# Reading a minibinder interface on a DUF4411 protein

Our target is a DUF4411 domain-containing protein, possibly just one domain of it, from an unclassified member of the Parcubacteria group. The site is mostly loops and neighboring helix ends, with a mix of hydrophobic side chains, charges and accessible backbone.

The target sequence: MTRPTSTESVYVIDTNILIGFDIWHPFKNCPDFWVKLESAIKDGKVILLDVVVDEVRPYNLGLTKWLKKQKDNGLIIKISDEVREEAVRINNQYKMINQNTGNSIADTYVIAFALLNGVGIFTRESPRKYSNQLYKIPDVCDKFGIAYKRSPAEIMSFIGINSINYT

Our starting minibinder, 75 residues long: SDDADATPDERQAQYLIQIRVNVDLGKGYSADYVRRLMRRRARRLAKERGFSKRALRRLLRRVDDTIARWEAEHQ

Computed backbone of the complex, before any changes:
């Protein structure tokens, strides 16, 4: 069965990008960012997976409360057994998981979800520098033709955050 | 608008349908094709889950509303 081609109209979030949002857009100083992100999730344009949310260890009450709100509203997707099986196949083909720490487990699920559903990925990961390193999300996306965005400007534009008008 | 009395299972189904509509439209399928496909899928899901006629109408409305939003955003 031919896998769906990736779209540029719906994106799933990796763990690093969600952590980055919390660091660079604190709830106290950047409430509009979280409102826009929530709106994009509600509109079905941005996807949060349970395995990504479970990897995030929020350092503050704001992100904890916000994630609970999304879960209570039914806006966090539980990955399926099909996604789990695909993640295993992906890691066997392009090894991403650090066996000693378990790091990047959610990354294989994110890619598997994107591949099976034809969606793109929001990530902050850079491609690996050397061929002997574990594969990073951009490396695997390039292998499968999965669209991804790494740029904060592109991501903010996608969720509807306009340029600030300085007066 | 979201219907305030939808159950959690009904809200999740509406959300997954909305995501699928966005994906298919983003791949370049026509609005008419996506409407037909996703309304058929909504009816099948409602039958499989035992949703009421009212819950099915909410699913069908979500398909139509998502397509309308897409068209407004891409015109």
């Amino acid at each position: 069965m031919t896998r769906p081609t990736s779209t540029e109209s719906v994106y799933v979030i990796d763990t690093n990008i969600l952590i980055g949002f919390d660091i660079w857009h604190p709830f106290k100083n950047c409430p509009d960012f979280w409102v826009k992100l929530e709106s994009a999730i509600k509109d079905g344009k941005v996807i949060l997976l349970d395995v990504v949310v479970d990897e995030v260890r929020p350092y503050n009450l704001g992100l904890t409360k916000w994630l609970k709100k999304q879960k209570d509203n039914g806006l966090i997707i539980k990955i399926s057994d099909e996604v789990r099986e695909e993640a295993v196949r992906i890691n066997n083909q392009y090894k991403m998981i650090n066996q000693n720490t378990g790091n990047s487990i959610a990354d294989t699920y994110v890619i598997a979800f994107a591949l099976l559903n034809g969606v793109g990925i929001f990530t902050r990961e850079s491609p690996r520098k050397y061929s002997n390193q574990l594969y990073k999300i951009p490396d695997v996306c390039d292998k499968f033709g999965i669209a991804y965005k790494r740029s904060p400007a592109e991501i903010m534009s996608f969720i509807g955050i306009n340029s600030i008008n300085y007066t | 608008s979201d219907d305030a009395d939808a159950t959690p299972d009904e809200r999740q189904a509406q959300y997954l349908i909305q995501i699928r509509v966005n994906v298919d439209l983003g791949k370049g399928y026509s609005a008419d094709y996506v409407r037909r496909l996703m309304r058929r899928r909504a009816r099948r899901l409602a039958k499989e889950r035992g949703f009421s006629k009212r819950a099915l109408r909410r699913l069908l409305r979500r398909v139509d509303d998502t397509i309308a939003r897409w068209e407004a955003e891409h015109q």

Every structure and binding effect you'll meet here is computed, and none is measured.

The binder's first helix lays Tyr15, Leu16, Ile19 and Val23 across target residues including Val10, Ile41, Ile47, Leu75 and Ile77, while its Gln18 and Asn22 hydrogen-bond to target backbone. From its third helix, Arg69 and Glu73 form salt bridges with target Asp43 and Lys45, respectively. Each step swaps binder residues in the running best, which for now is the starting design.

## The middle of the first helix

We begin with Ile19 to Val, Asn22 to Trp, Arg69 to Met and Glu73 to Lys. I'd call this set a heavy loser for predicted binding. The variant has no reliable placement on the target, so we can only infer why. Tryptophan cannot copy the amide that binder Asn22 offers the backbone of target Asp43 and Gly44, and both salt bridges lose the charge they need.

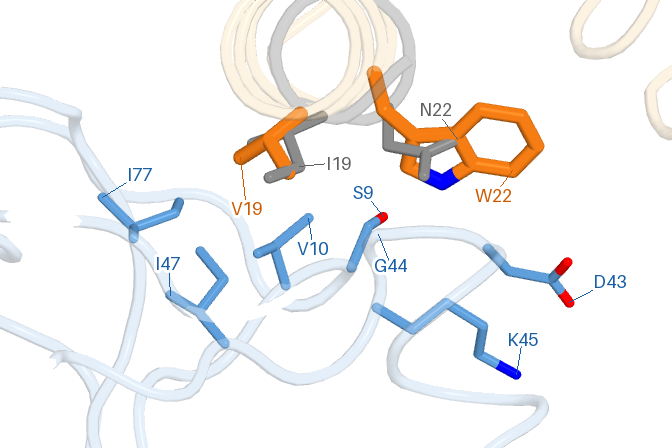
Asn22 to Trp and Ile19 to Val near target Asp43, Gly44 and Ile47, with old side chains gray, new ones orange and target residues blue. Here and below, any dashes link polar atoms that lie close in one sampled model; a bond that most other predictions lack is treated as absent in the text.

Next come Leu16 to Met, Gln18 to Asp, Ile19 to Thr and Val23 to Pro. Note that these are expected to weaken the complex greatly. Again, no dependable binding mode emerges. Proline may distort the helix where it meets target Thr7 and Val10, and aspartate would put a negative charge beside target Asp43.

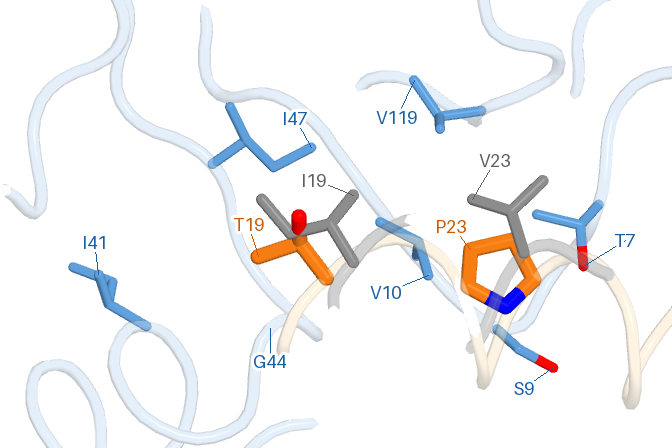
Val23 to Pro and Ile19 to Thr, laid onto the earlier design's pose, near target Thr7, Val10 and Ile47.

With Ile19 to Met, Asn22 to Asp, Val23 to Arg and Glu73 to Lys, the binder is expected to bind far less tightly. Its position is uncertain, but the chemistry offers clues: aspartate cannot donate hydrogen bonds as asparagine does, and arginine brings a charge to a spot facing target Val10.

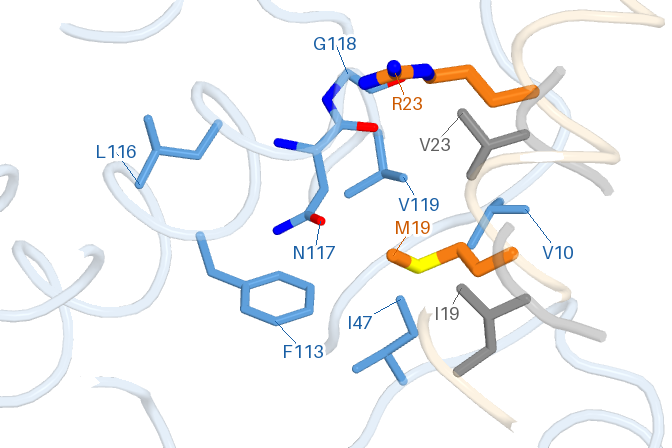
Ile19 to Met and Val23 to Arg near target Val10, Ile47 and Val119.

## The target loop around Gly74 and Leu75

Now take Arg11 to Ile and Gln12 to Asn. Predicted binding after these swaps is stronger. Neither old residue had a steady contact. Binder Ile11 now rests against target Leu75, while Asn12 sits against target Gly74 and hydrogen-bonds to the backbone of Gly74 and Ile76. The shorter amide seems well matched to this loop, though we can't divide the credit. Binder Tyr15 and Gln18 also rearrange some contacts. We carry both swaps forward.

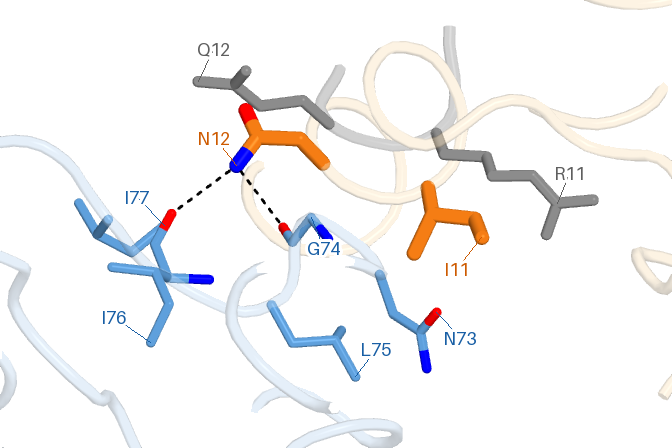
Gln12 to Asn and Arg11 to Ile beside target Gly74, Leu75 and Ile76.

In the variant with Tyr15 to Lys, Ile19 to Ala, Asn22 to Gly and Glu73 to Ala, the modelled bond with the target is much weaker than in the running best. No convincing complex forms. Plausibly too much is stripped away, including the binder's cover over target Ile47 and Ile77, its amide at 22 and a salt bridge.

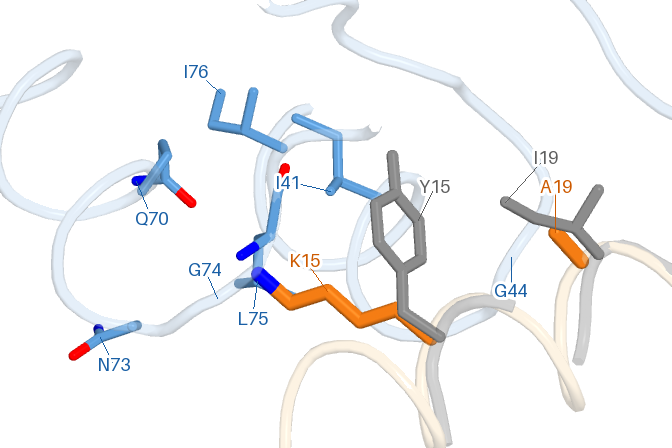
Tyr15 to Lys and Ile19 to Ala, laid onto the earlier design's pose, near target Ile41, Gly44 and Leu75.

Then we have Pro8 to Ala, Asn12 to Arg, Tyr29 to Glu and Glu73 to Pro. I'd call them a big loser for predicted binding. The placement is unresolved. Arginine may be too long to reproduce the backbone bonds of binder Asn12, and proline removes the partner of target Lys45.

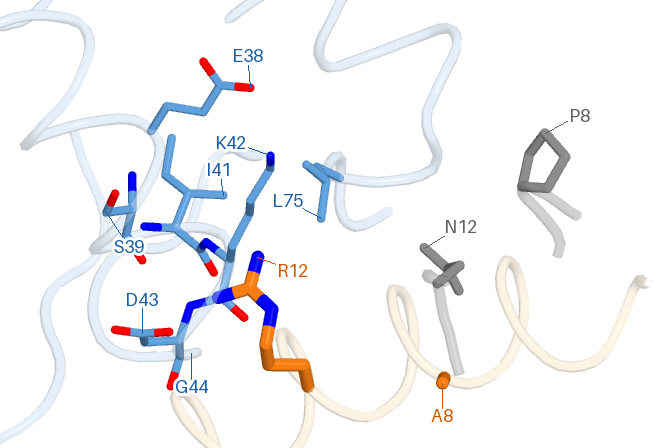
Asn12 to Arg and Pro8 to Ala, laid onto the earlier design's pose, with target Ile41, Lys42 and Leu75.

## The face over target Ile41, Ile47 and Ile77

Consider Ile19 to Leu, Arg20 to Gly, Val23 to Leu and Arg69 to Tyr. These are expected to weaken the complex severely, and they leave no trustworthy binding mode. The leucines are conservative choices, but glycine destabilizes helices and gives up the hydrogen bond from binder Arg20 to the backbone of target Asn117. Tyrosine cannot form a salt bridge. Any of these could contribute.

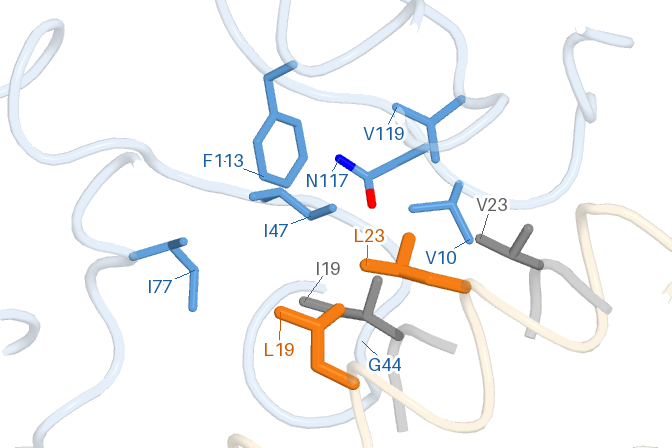
Ile19 to Leu and Val23 to Leu near target Val10, Ile47 and Ile77.

With Tyr15 to Gln and Gly28 to Ala, the binder is expected to bind less tightly. The tyrosine touched target Ile41, Gly44, Leu75, Ile76 and Ile77, and hydrogen-bonded to the backbone of Val46 and Leu48. Glutamine keeps only the Ile77 contact and bonds to the Ile41 backbone, perhaps a poor trade on a hydrophobic patch. Binder position 28 stays out of contact, and binder Glu73 ends up near the like-charged target Asp43.

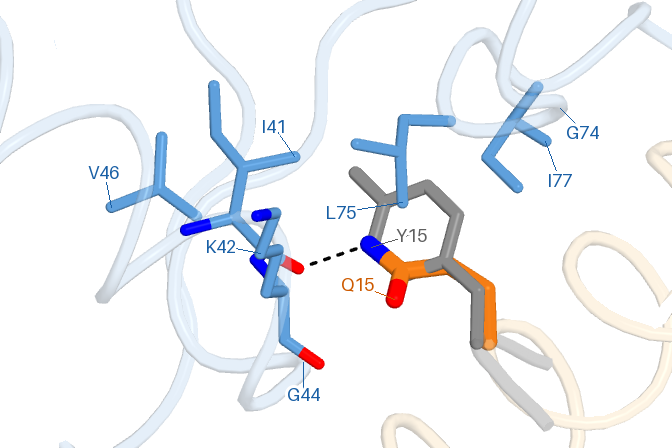
Tyr15 to Gln among target Ile41, Val46, Leu75 and Ile77.

Next are Pro8 to Glu and Tyr15 to His. Predicted binding after this pair is weaker. Histidine still meets target Leu75 and Ile77 but lacks the tyrosine's backbone bonds, and position 8 only grazes the target either way. Binder Ile11 and Asn12 also lose their close fit against the target loop, which may be part of the cost.

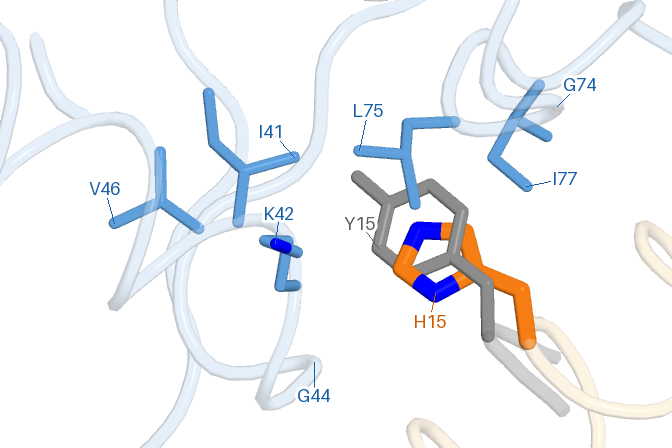
Tyr15 to His near target Ile41, Leu75 and Ile77.

In the variant with Ile11 to Arg, Asn12 to Gln, Tyr15 to Phe and Asp32 to Ala, the computed bond is far weaker than in the running best. The first two swaps restore the starting residues: binder Arg11 leaves target Leu75, and Gln12 shifts to target Lys78. Phenylalanine keeps much of the hydrophobic contact but has no hydroxyl for backbone bonds. Binder position 32 remains out of contact.

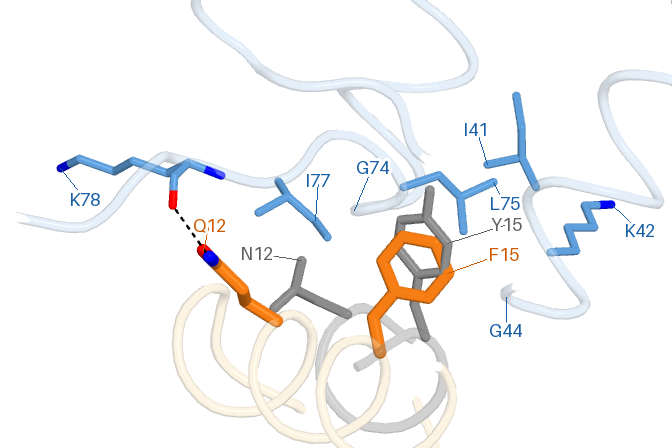
Tyr15 to Phe and Asn12 to Gln near target Ile41, Leu75, Ile77 and Lys78.

Now try Tyr15 to Ser, Leu16 to Tyr, Lys27 to Phe and Arg69 to Gln. I'd call this a major loser for predicted binding. The binder finds no settled position. Perhaps tyrosine fits target Ile77 less well than leucine does, or the small, polar serine and the missing charge at 69 are responsible.

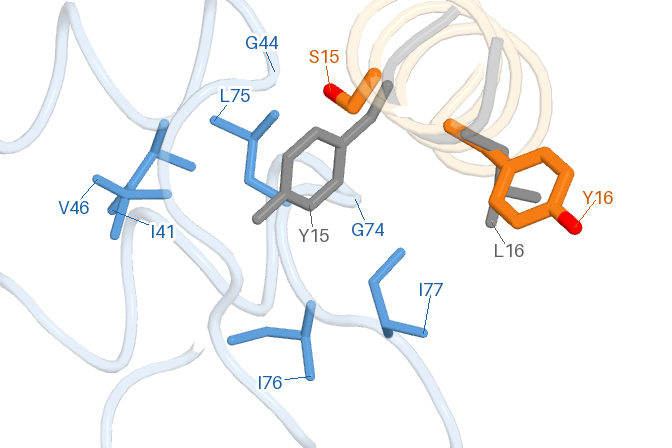
Tyr15 to Ser and Leu16 to Tyr, laid onto the earlier design's pose, near target Ile41, Leu75 and Ile77.

## Target Asp43 and its neighbors

We turn to Pro8 to Asn and Arg69 to Lys. Note that the pair is expected to weaken the complex greatly. Lysine keeps the salt bridge to target Asp43, and position 8 still just brushes the target, so those contacts don't explain the drop. Binder Ile11 and Asn12 do lose their hold on target Leu75 and Gly74, suggesting a shift at that end of the helix.

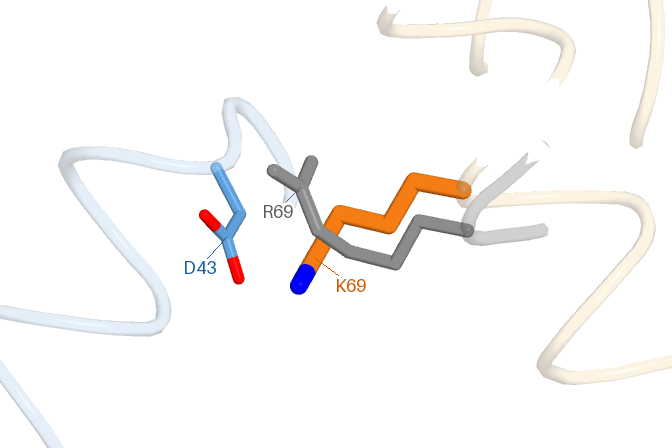
Arg69 to Lys beside target Asp43.

With Ile11 to Val and Arg69 to Tyr, the binder is expected to bind much less tightly. The shorter valine only skims target Leu75. Tyrosine loses the salt bridge to target Asp43 and hardly reaches Lys45. I suspect the lost charge matters, though the swaps aren't separated, and binder Tyr15 sheds contacts too.

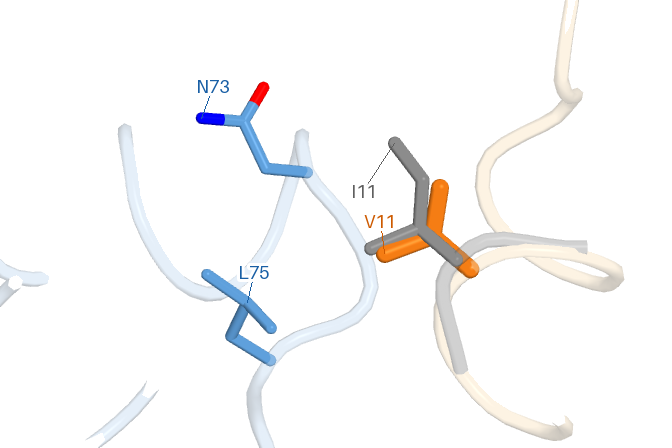
Ile11 to Val near target Asn73 and Leu75.

Here are Asp5 to Gly, Tyr15 to Val, Tyr29 to Arg and Trp70 to Tyr. Predicted binding after these swaps is stronger. Valine trades the tyrosine's whole network for contact with target Lys42. Binder Asn22 gains contact with target Val10, while Ile11 eases off target Leu75. Binder positions 5 and 29 make no steady contact, and 70 still only grazes target Ser9. The contacts don't explain the gain, and no single swap can claim it, but evidently tyrosine at 15 is dispensable in this setting. All four go forward.

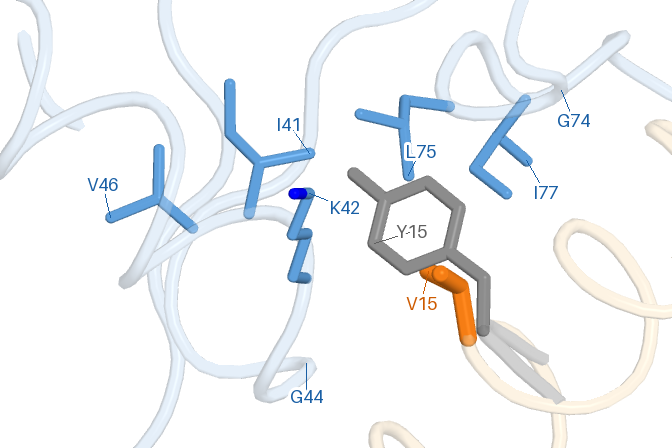
Tyr15 to Val near target Ile41, Lys42 and Leu75.

## The edge near target Thr7 and Val10

In the variant with Gly26 to Asn and His74 to Glu, the modelled bond is weaker than in the running best. Glycine scarcely met the target, whereas asparagine hydrogen-bonds to target Thr7 and lies against Thr7 and Ser9. But binder Gln18 loses its bond to the target Lys42 backbone, Asn22 leaves target Val10, and Arg69 fits less closely against target Asp43. Binder position 74 also loses a faint touch on target Ser9. A new contact at the edge may come at the center's expense.

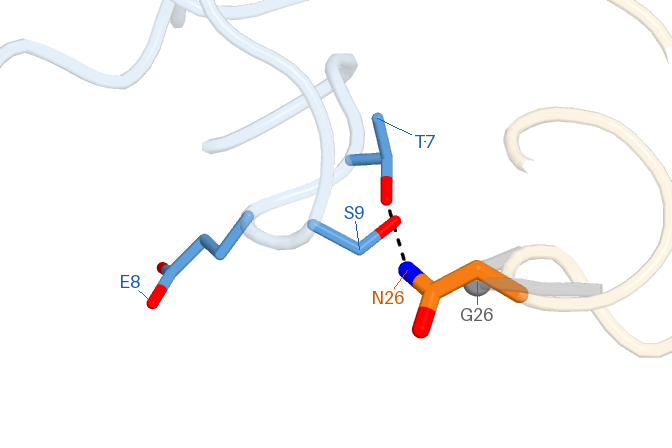
Gly26 to Asn beside target Thr7, Glu8 and Ser9.

Take Ile11 to Val, Arg20 to Lys, Asn22 to Arg and Arg58 to Ala. I'd call these roughly neutral for predicted binding, so the running best stays. Binder Arg22 keeps the backbone bond to target Asp43 and lies along Val10, Gly44 and Lys45, while Val11 settles against target Leu75. In exchange, the backbone bonds to target Gly44 and Asn117 disappear, as does the salt bridge from binder Glu73. Binder position 58 touches nothing steadily. Gains and losses appear to cancel.

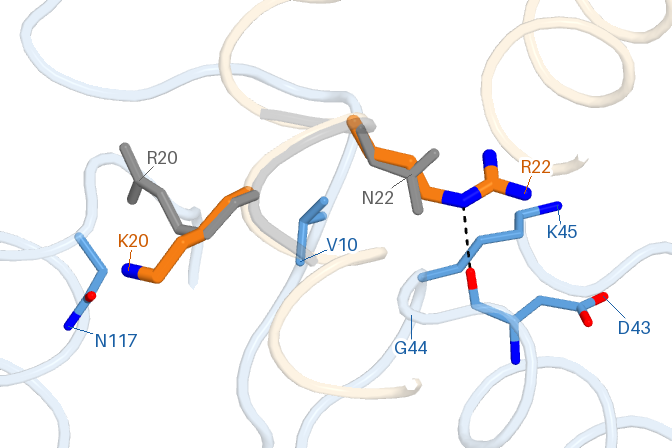
Asn22 to Arg and Arg20 to Lys near target Val10, Asp43, Lys45 and Asn117.

## What this target wants

The best design overall carries Asp5 to Gly, Arg11 to Ile, Gln12 to Asn, Tyr15 to Val, Tyr29 to Arg and Trp70 to Tyr. Its predicted binding is far better than the start's, with a confidently modelled interface.

Its sequence: SDDAGATPDEINAQVLIQIRVNVDLGKGRSADYVRRLMRRRARRLAKERGFSKRALRRLLRRVDDTIARYEAEHQ

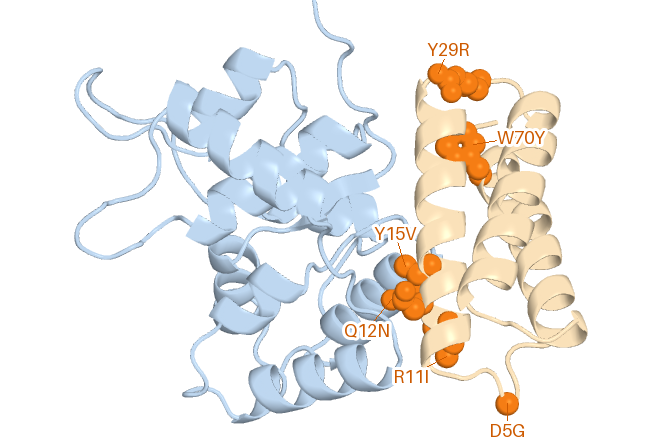
The whole final complex, with the target pale blue, the binder pale orange and side chains that differ from the start as orange spheres.

The predictions favor a first helix with a hydrophobic middle: binder Leu16, Ile19 and Val23 covering target Ile77, Ile47 and Val10. Around it, they favor side chains that hydrogen-bond to target backbone, with Asn12 reaching Gly74 and Ile76, Gln18 reaching Lys42, Arg20 reaching Asn117, and Asn22 reaching Asp43 and Gly44. Arginine can serve at 22 in the right company. At binder positions 11 and 15, they favor branched hydrophobic residues, though tyrosine also works at 15. On the third helix, they favor Arg69 opposite target Asp43 and Glu73 opposite target Lys45.

Most of these preferences come from grouped swaps, so hold each one loosely. The predictions argue against prolines or glycines at the binder's helical contact positions, polar replacements at 15, longer side chains at 12, replacing Pro8 or Arg69, and rebuilding the middle of the first helix all at once.